# Design review: a minibinder for NKG2-A/NKG2-B-like protein

The target is the NKG2-A/NKG2-B type II integral membrane protein-like sequence from Echinops telfairi.

Target sequence: MEDWVSYSNHCYYISTEKKNWPESQMACASKKSNLLVIENDEEMNFINSISSLSWIGLNRKSTSHDWFWINGSVFQTNKRLLKKTNHNCGMLYSNALHPDDCENSKTYICKCKL

Starting minibinder: SNSSNGNEVYPAEEVLKILKDAYRKVKNIEEEGADDVIEVLKVVIRFSEEEGGATKENLRGWLRDLERREKIALPEVRRVLRELIRRIRELIRQ

All structures here are computer models, and every effect on binding is predicted from them rather than measured.

## E50F and D65N

Our calculations indicate that E50F with D65N strongly disfavors complex formation. In the starting binder, Glu50 on helix 2 rests against the target's Leu82, while Asp65 on helix 3 hydrogen bonds to the target's Ser52 and Tyr93. Asparagine replaces an acceptor oxygen with a donor group, which could upset those bonds, but the mutant cannot be placed reliably on the target. The starting design remains the current lead.

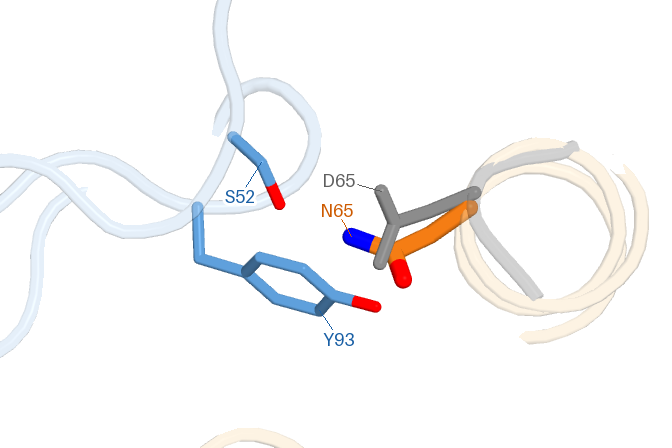
D65N, laid onto the earlier design's pose, with the old side chain in gray, the new one in orange and target residues Ser52 and Tyr93 in blue. Each close-up shows one of several predicted models, with close polar atoms joined by dashes; the description keeps to bonds found in a majority of the models.

## E50T and D65E

The model suggests that E50T with D65E leaves affinity far lower than before. Threonine shortens the side chain that meets the target's Leu82, and glutamate keeps the charge of binder Asp65 while adding a methylene. Charge alone may be insufficient there, although the binding mode is unresolved and either swap could be responsible.

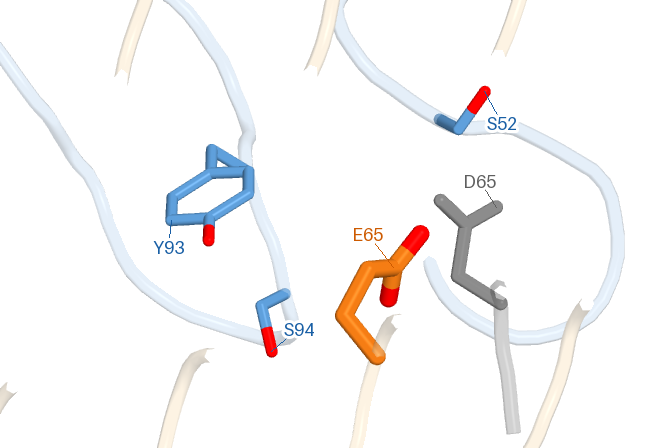
D65E beside the target's Ser52, Tyr93 and Ser94.

## D65V and R69S

Judged against the current lead, the D65V and R69S mutant has a much looser predicted hold on the target. Binder Asp65 and Arg69, a turn apart on helix 3, both hydrogen bond to the target's Ser52. Valine has no polar group and serine has little reach, so losing this polar anchor may explain why no dependable complex emerges.

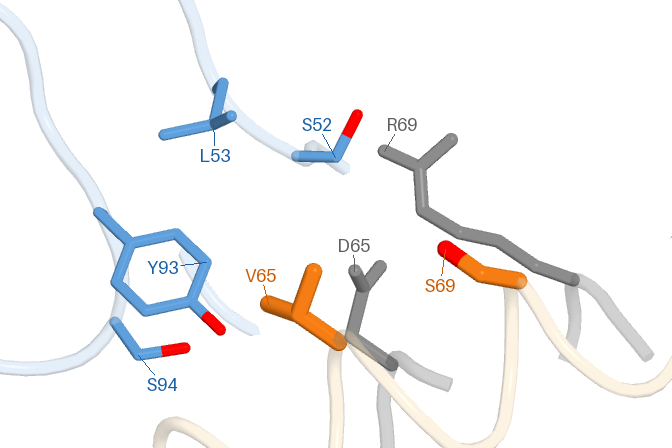
D65V and R69S with target residues Ser52, Leu53, Tyr93 and Ser94.

## V43Y and R46L

As a result of V43Y and R46L, much predicted affinity is lost. On binder helix 2, Val43 nestles against the target's Met91 and His98. Tyrosine keeps Met91 but trades His98 for a hydrogen bond to the target's Asp100. Leu46, meanwhile, gives up the arginine's bond to the backbone of target Pro99. The new polar contact apparently fails to repay what the pair removes.

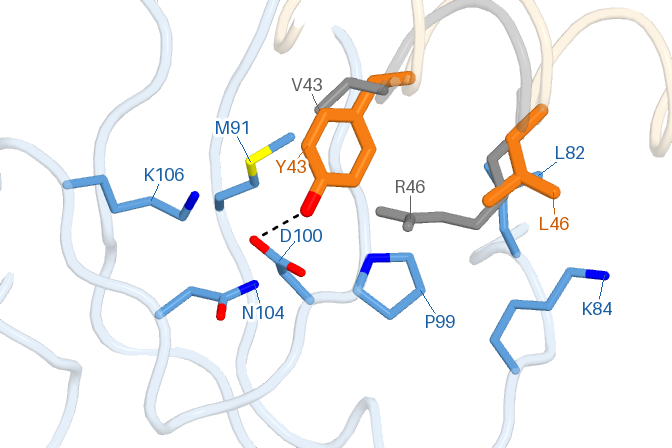
V43Y and R46L among target residues including Met91, Pro99 and Asp100.

## V44L and E51Y

Our calculations indicate that V44L with E51Y disfavors complex formation. Binder Leu44 lies against the target's Tyr93 just as valine does, so its extra carbon finds no new partner. Binder Glu51 only grazes the target's Arg80, and tyrosine there makes no lasting contact. A poorer fit or the loss of a weak charge attraction is possible, but the contacts do not settle the cause.

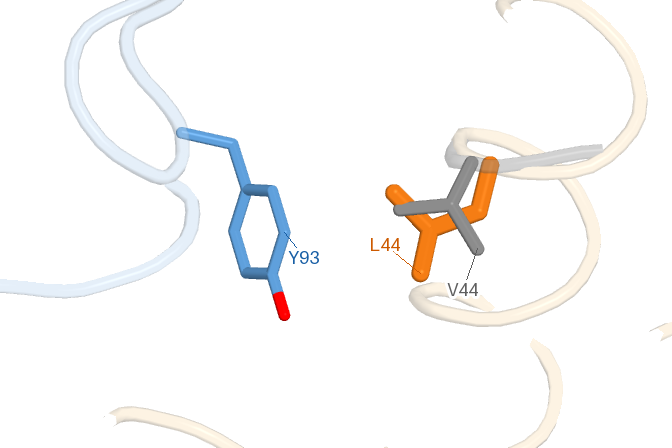
V44L next to the target's Tyr93.

## N58S and D65E

The model suggests that N58S with D65E leaves affinity much lower than before, with no trustworthy bound arrangement. In the current lead, Asn58 merely brushes the target's Ser94, whereas Asp65 bonds to target Ser52 and Tyr93. Glutamate has now fared badly alongside different swaps, which suggests that its longer side chain puts the carboxylate out of register.

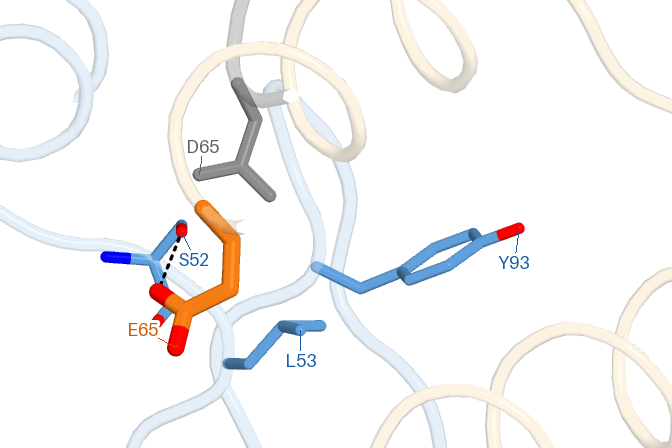
D65E with the target's Ser52, Leu53 and Tyr93.

## E50F and D65Q

Judged against the current lead, the E50F and D65Q mutant's modelled hold is far looser. Phenylalanine could in principle suit the target's nonpolar Leu82, but glutamine changes both the length and the charge of the side chain facing target Ser52 and Tyr93. The mutant's placement is too uncertain to read new contacts from, though suspicion again falls on replacing binder Asp65.

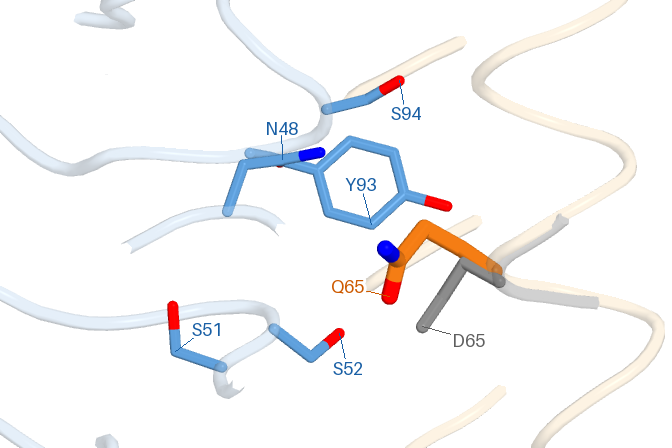
D65Q, laid onto the earlier design's pose, near target residues including Ser52, Tyr93 and Ser94.

## P11T and D36Q

As a result of P11T and D36Q, predicted affinity is neither appreciably gained nor lost. Binder position 11, on the first strand, makes no stable target contact with either side chain. On helix 2, Gln36 gives up the aspartate's salt bridge to target Lys18 and only skims that lysine and the target's Leu53. The bridge seems dispensable, perhaps because water competes well for such charges. Neither swap is kept.

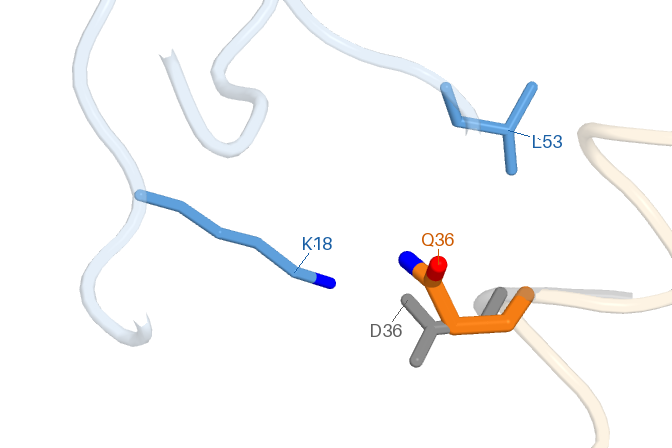
D36Q beside the target's Lys18 and Leu53.

## E39N and E50K

Our calculations indicate that E39N with E50K heavily disfavors complex formation. Binder Glu39 lies along the target's Leu53 and forms a salt bridge with its Lys106, despite the like charge of target Asp100 nearby. The shorter, neutral asparagine retains only a faint touch on Leu53. Binder Lys50 still meets the target's Leu82, so the visible losses are at position 39, although the charge reversal at 50 may contribute.

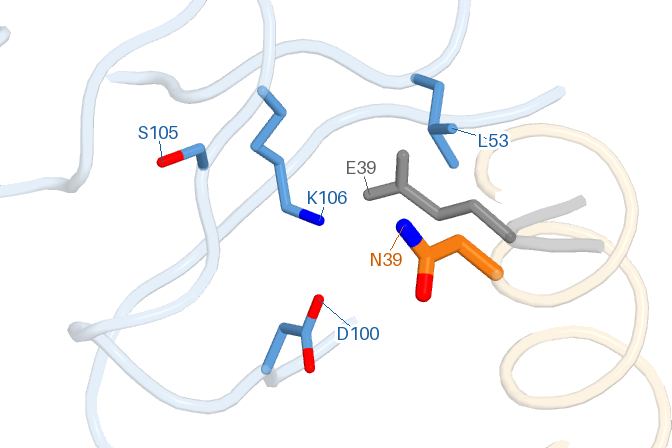
E39N with target residues Leu53, Asp100, Ser105 and Lys106.

## D36N and R46L

The model suggests that D36N with R46L leaves affinity about where it was. Binder Asn36 replaces the salt bridge to target Lys18 with a hydrogen bond, and Leu46 again loses the bond to the target's Pro99 backbone. Since R46L is tolerated here, the bulky tyrosine at binder position 43 becomes the likelier cause of the earlier loss with V43Y and R46L. The current lead is unchanged.

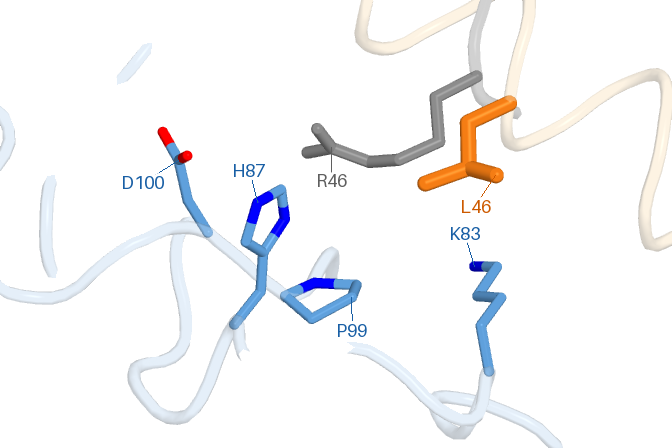
R46L with the target's Lys83, His87, Pro99 and Asp100.

## V40M and G61Q

Judged against the current lead, the V40M and G61Q mutant is expected to hold the target more loosely. Binder Met40 touches the target's Leu53 and Tyr93, as valine does, and binder Gln61 preserves the glycine's backbone hydrogen bond to target Ser94. These unchanged contacts do not explain the decline. Both swaps add bulk and flexibility, which may carry a cost when no new partner is gained.

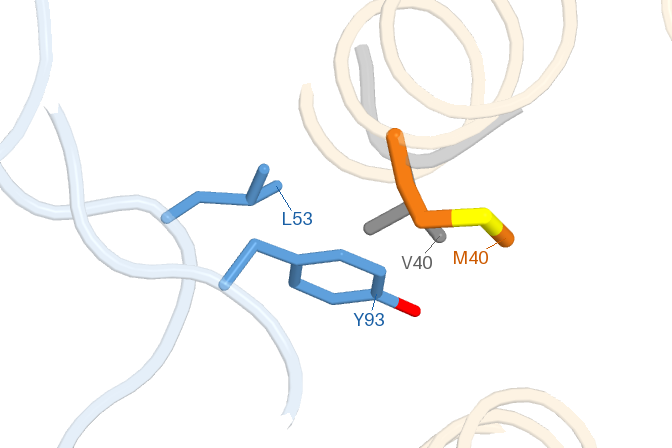
V40M next to the target's Leu53 and Tyr93.

## V40Y and W62Y

As a result of V40Y and W62Y, computed affinity falls sharply. Binder Tyr40 keeps the target's Leu53 but leaves its Tyr93, hydrogen bonding to Ser94 instead. Binder Tyr62 leans on target Tyr93 and Ser94, which tryptophan hardly reaches, and hydrogen bonds to Tyr93.

The whole binder also shifts: its Asp36 loses target Lys18 to its Glu39, which leaves Leu53, and its Arg46 approaches the like charge of target Lys106. A large ring in the valine's place may force this rearrangement, though the swaps are not separated.

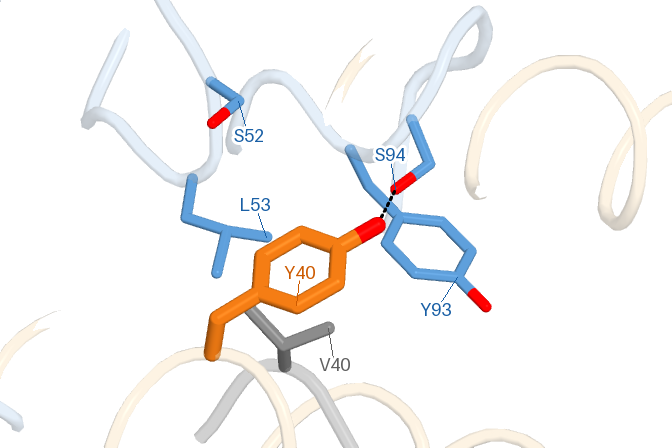
V40Y among the target's Ser52, Leu53, Tyr93 and Ser94.

## V43G and F47Y

Our calculations indicate that V43G with F47Y strongly disfavors complex formation, and no convincing bound position is found. In the current lead, Val43 and Phe47 both press on the target's His98, with Val43 also covering its Met91. Glycine removes that nonpolar side chain and tends to destabilize helices, while tyrosine adds a hydroxyl that may be costly to bury. Either could disrupt this patch.

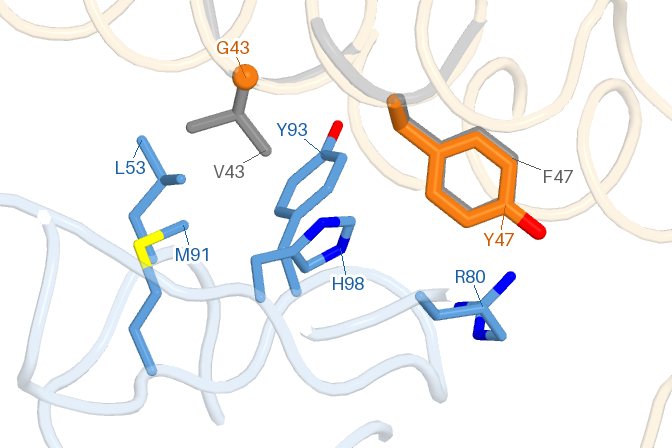
V43G and F47Y, laid onto the earlier design's pose, with target residues including Arg80, Met91 and His98.

## F47K and R69M

The model suggests that F47K with R69M leaves affinity far lower than before. Binder Lys47 loses the aromatic contact with target His98 and puts a positive charge near the target's Arg80. Binder Met69 cannot replace the arginine's hydrogen bond to target Ser52. Lost packing, repulsion and a missing polar bond plausibly add up across the two helices.

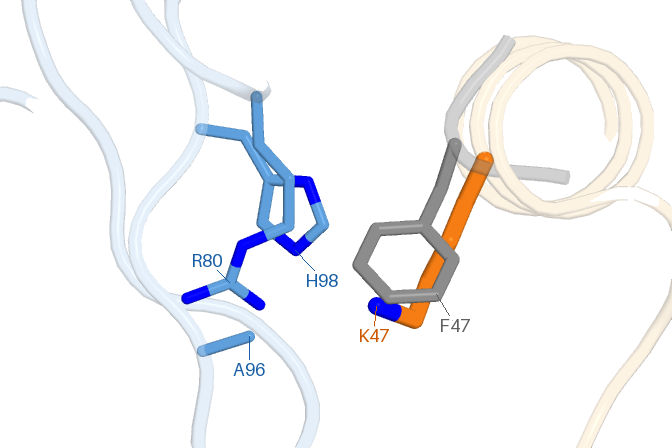
F47K with the target's Arg80, Ala96 and His98.

## V43T and D65N

Judged against the current lead, the V43T and D65N mutant's predicted hold is much looser. Both swaps roughly preserve shape while altering chemistry: threonine puts a hydroxyl where valine meets the target's Met91 and His98, and asparagine neutralizes the group bonded to its Ser52 and Tyr93. The resulting complex is too uncertain to inspect, and because D65N also appears in an earlier large loss, the effect of V43T remains unknown.

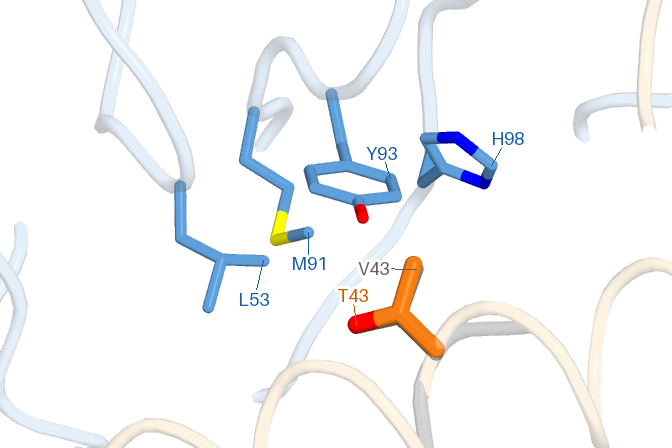
V43T, laid onto the earlier design's pose, with the target's Leu53, Met91, Tyr93 and His98.

## E57K and W62F

As a result of E57K and W62F, predicted affinity is gained. On binder helix 3, Glu57 has no lasting target contact, whereas lysine hydrogen bonds to the target's Asn45, lies along its Asn95 and makes a backbone hydrogen bond with that residue. Binder Phe62 settles against target Tyr93, suggesting that the smaller ring fits where tryptophan makes only glancing contact.

The binder shifts as well. Its Phe47 reaches target Ala96 and its Asn58 bonds to the backbone of target Ser94 and Asn95, while its Arg46, Glu50 and Gly61 let go of target Pro99, Leu82 and Ser94, respectively. The gain cannot be assigned to either swap alone. Both are carried forward, and this mutant becomes the current lead.

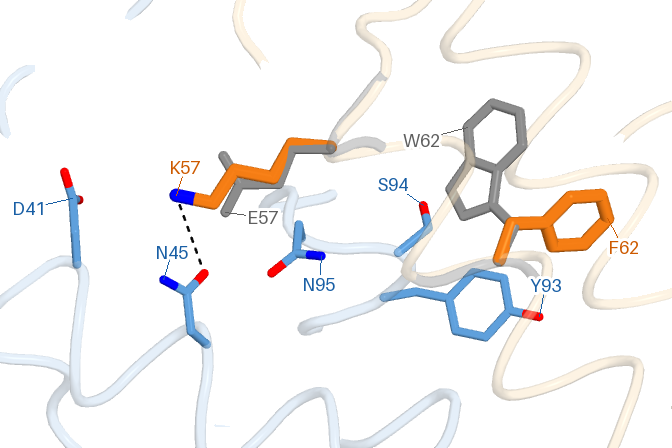
E57K and W62F, with the old binder laid onto the new pose, near target residues including Asn45, Tyr93 and Asn95.

## N58Q and R64T

Our calculations indicate that N58Q with R64T strongly disfavors complex formation relative to the new lead. The binder's longer Gln58 has a backbone hydrogen bond with target Ser94 but loses the asparagine's link to Asn95, and binder Lys57 loses its backbone bond there too. Thr64 gives up the arginine's contact with the target's Ser49. New interactions elsewhere, including a salt bridge from binder Arg46 to target Asp100, apparently cannot offset these losses on helix 3. Neither swap is kept.

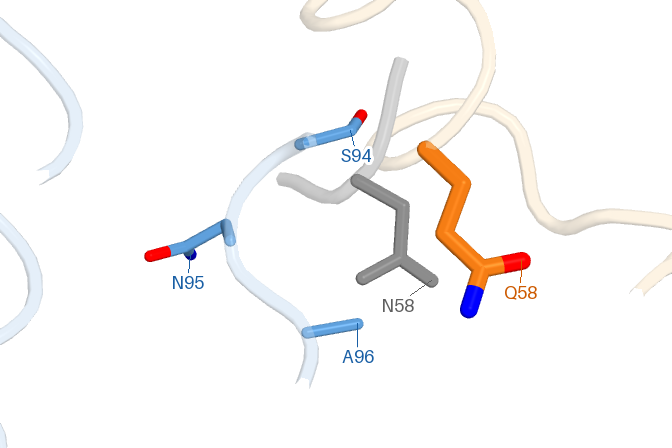
N58Q beside the target's Ser94, Asn95 and Ala96.

## G6L and N58Y

The model suggests that G6L with N58Y leaves affinity higher than before. Where binder Asn58 bonds to the backbone of target Ser94 and Asn95, Tyr58 has a backbone bond with Ser94, spreads across the target's Ser94, Ala96 and His98, and hydrogen bonds to His98. Binder Phe62 gains a backbone bond to Ser94, while Lys57 loses its own to Asn95.

Binder position 6 sits in a loop with no stable target contact before or after. The tyrosine's combination of ring and hydroxyl is therefore the likelier source of the gain, although no mutant isolates it. Both swaps are carried forward.

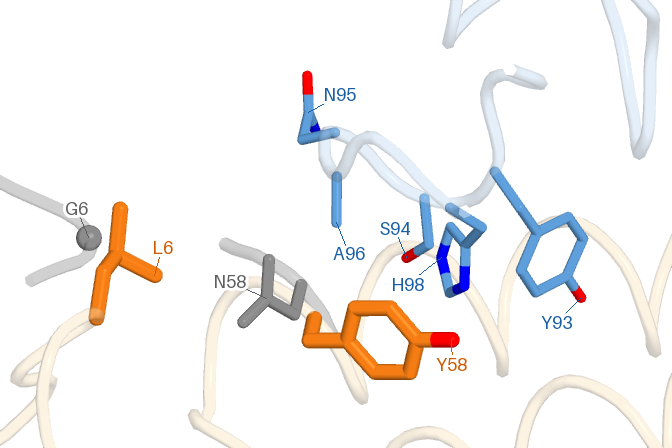
N58Y and G6L, with the target's Tyr93, Ser94, Asn95, Ala96 and His98.

## G6L, E57K, N58Y and W62F together

The best design overall carries these four swaps. It is predicted to bind far better than the starting design, and its interface is modelled with confidence.

Final minibinder: SNSSNLNEVYPAEEVLKILKDAYRKVKNIEEEGADDVIEVLKVVIRFSEEEGGATKKYLRGFLRDLERREKIALPEVRRVLRELIRRIRELIRQ

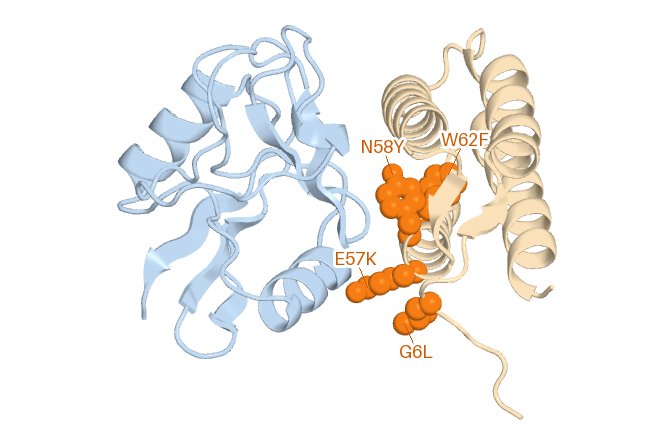
The whole final complex, with the target in pale blue, the binder in pale orange and the side chains that differ from the start as orange spheres.

## What this target wants from a binder

On binder helix 2, the predictions favor compact nonpolar side chains: Val40, Val43 and Val44 together cover the target's Leu53, Met91, Tyr93 and His98. Beside them, they favor an aromatic Phe47 against target Arg80, Ala96 and His98, and a long, acidic Glu39 reaching target Lys106. Binder Asp36 and Arg46 appear more forgiving, at least in the starting design.

On helix 3, the predictions favor a short carboxylate at 65 for the target's Ser52 and Tyr93, flanked by arginines at 64 and 69. The gains come with better coverage of the target's stretch from Tyr93 to His98, using a long lysine at binder position 57, a hydrogen-bonding aromatic at 58 and phenylalanine at 62.

Every swap is tested in a pair, so these preferences are inferences. The predictions argue most consistently against replacing binder Asp65, even with a close relative. They also discourage enlarging the three valines, stripping the side chain from Val43, shortening and neutralizing Glu39, or placing a positive charge at binder position 47 beside the target's Arg80.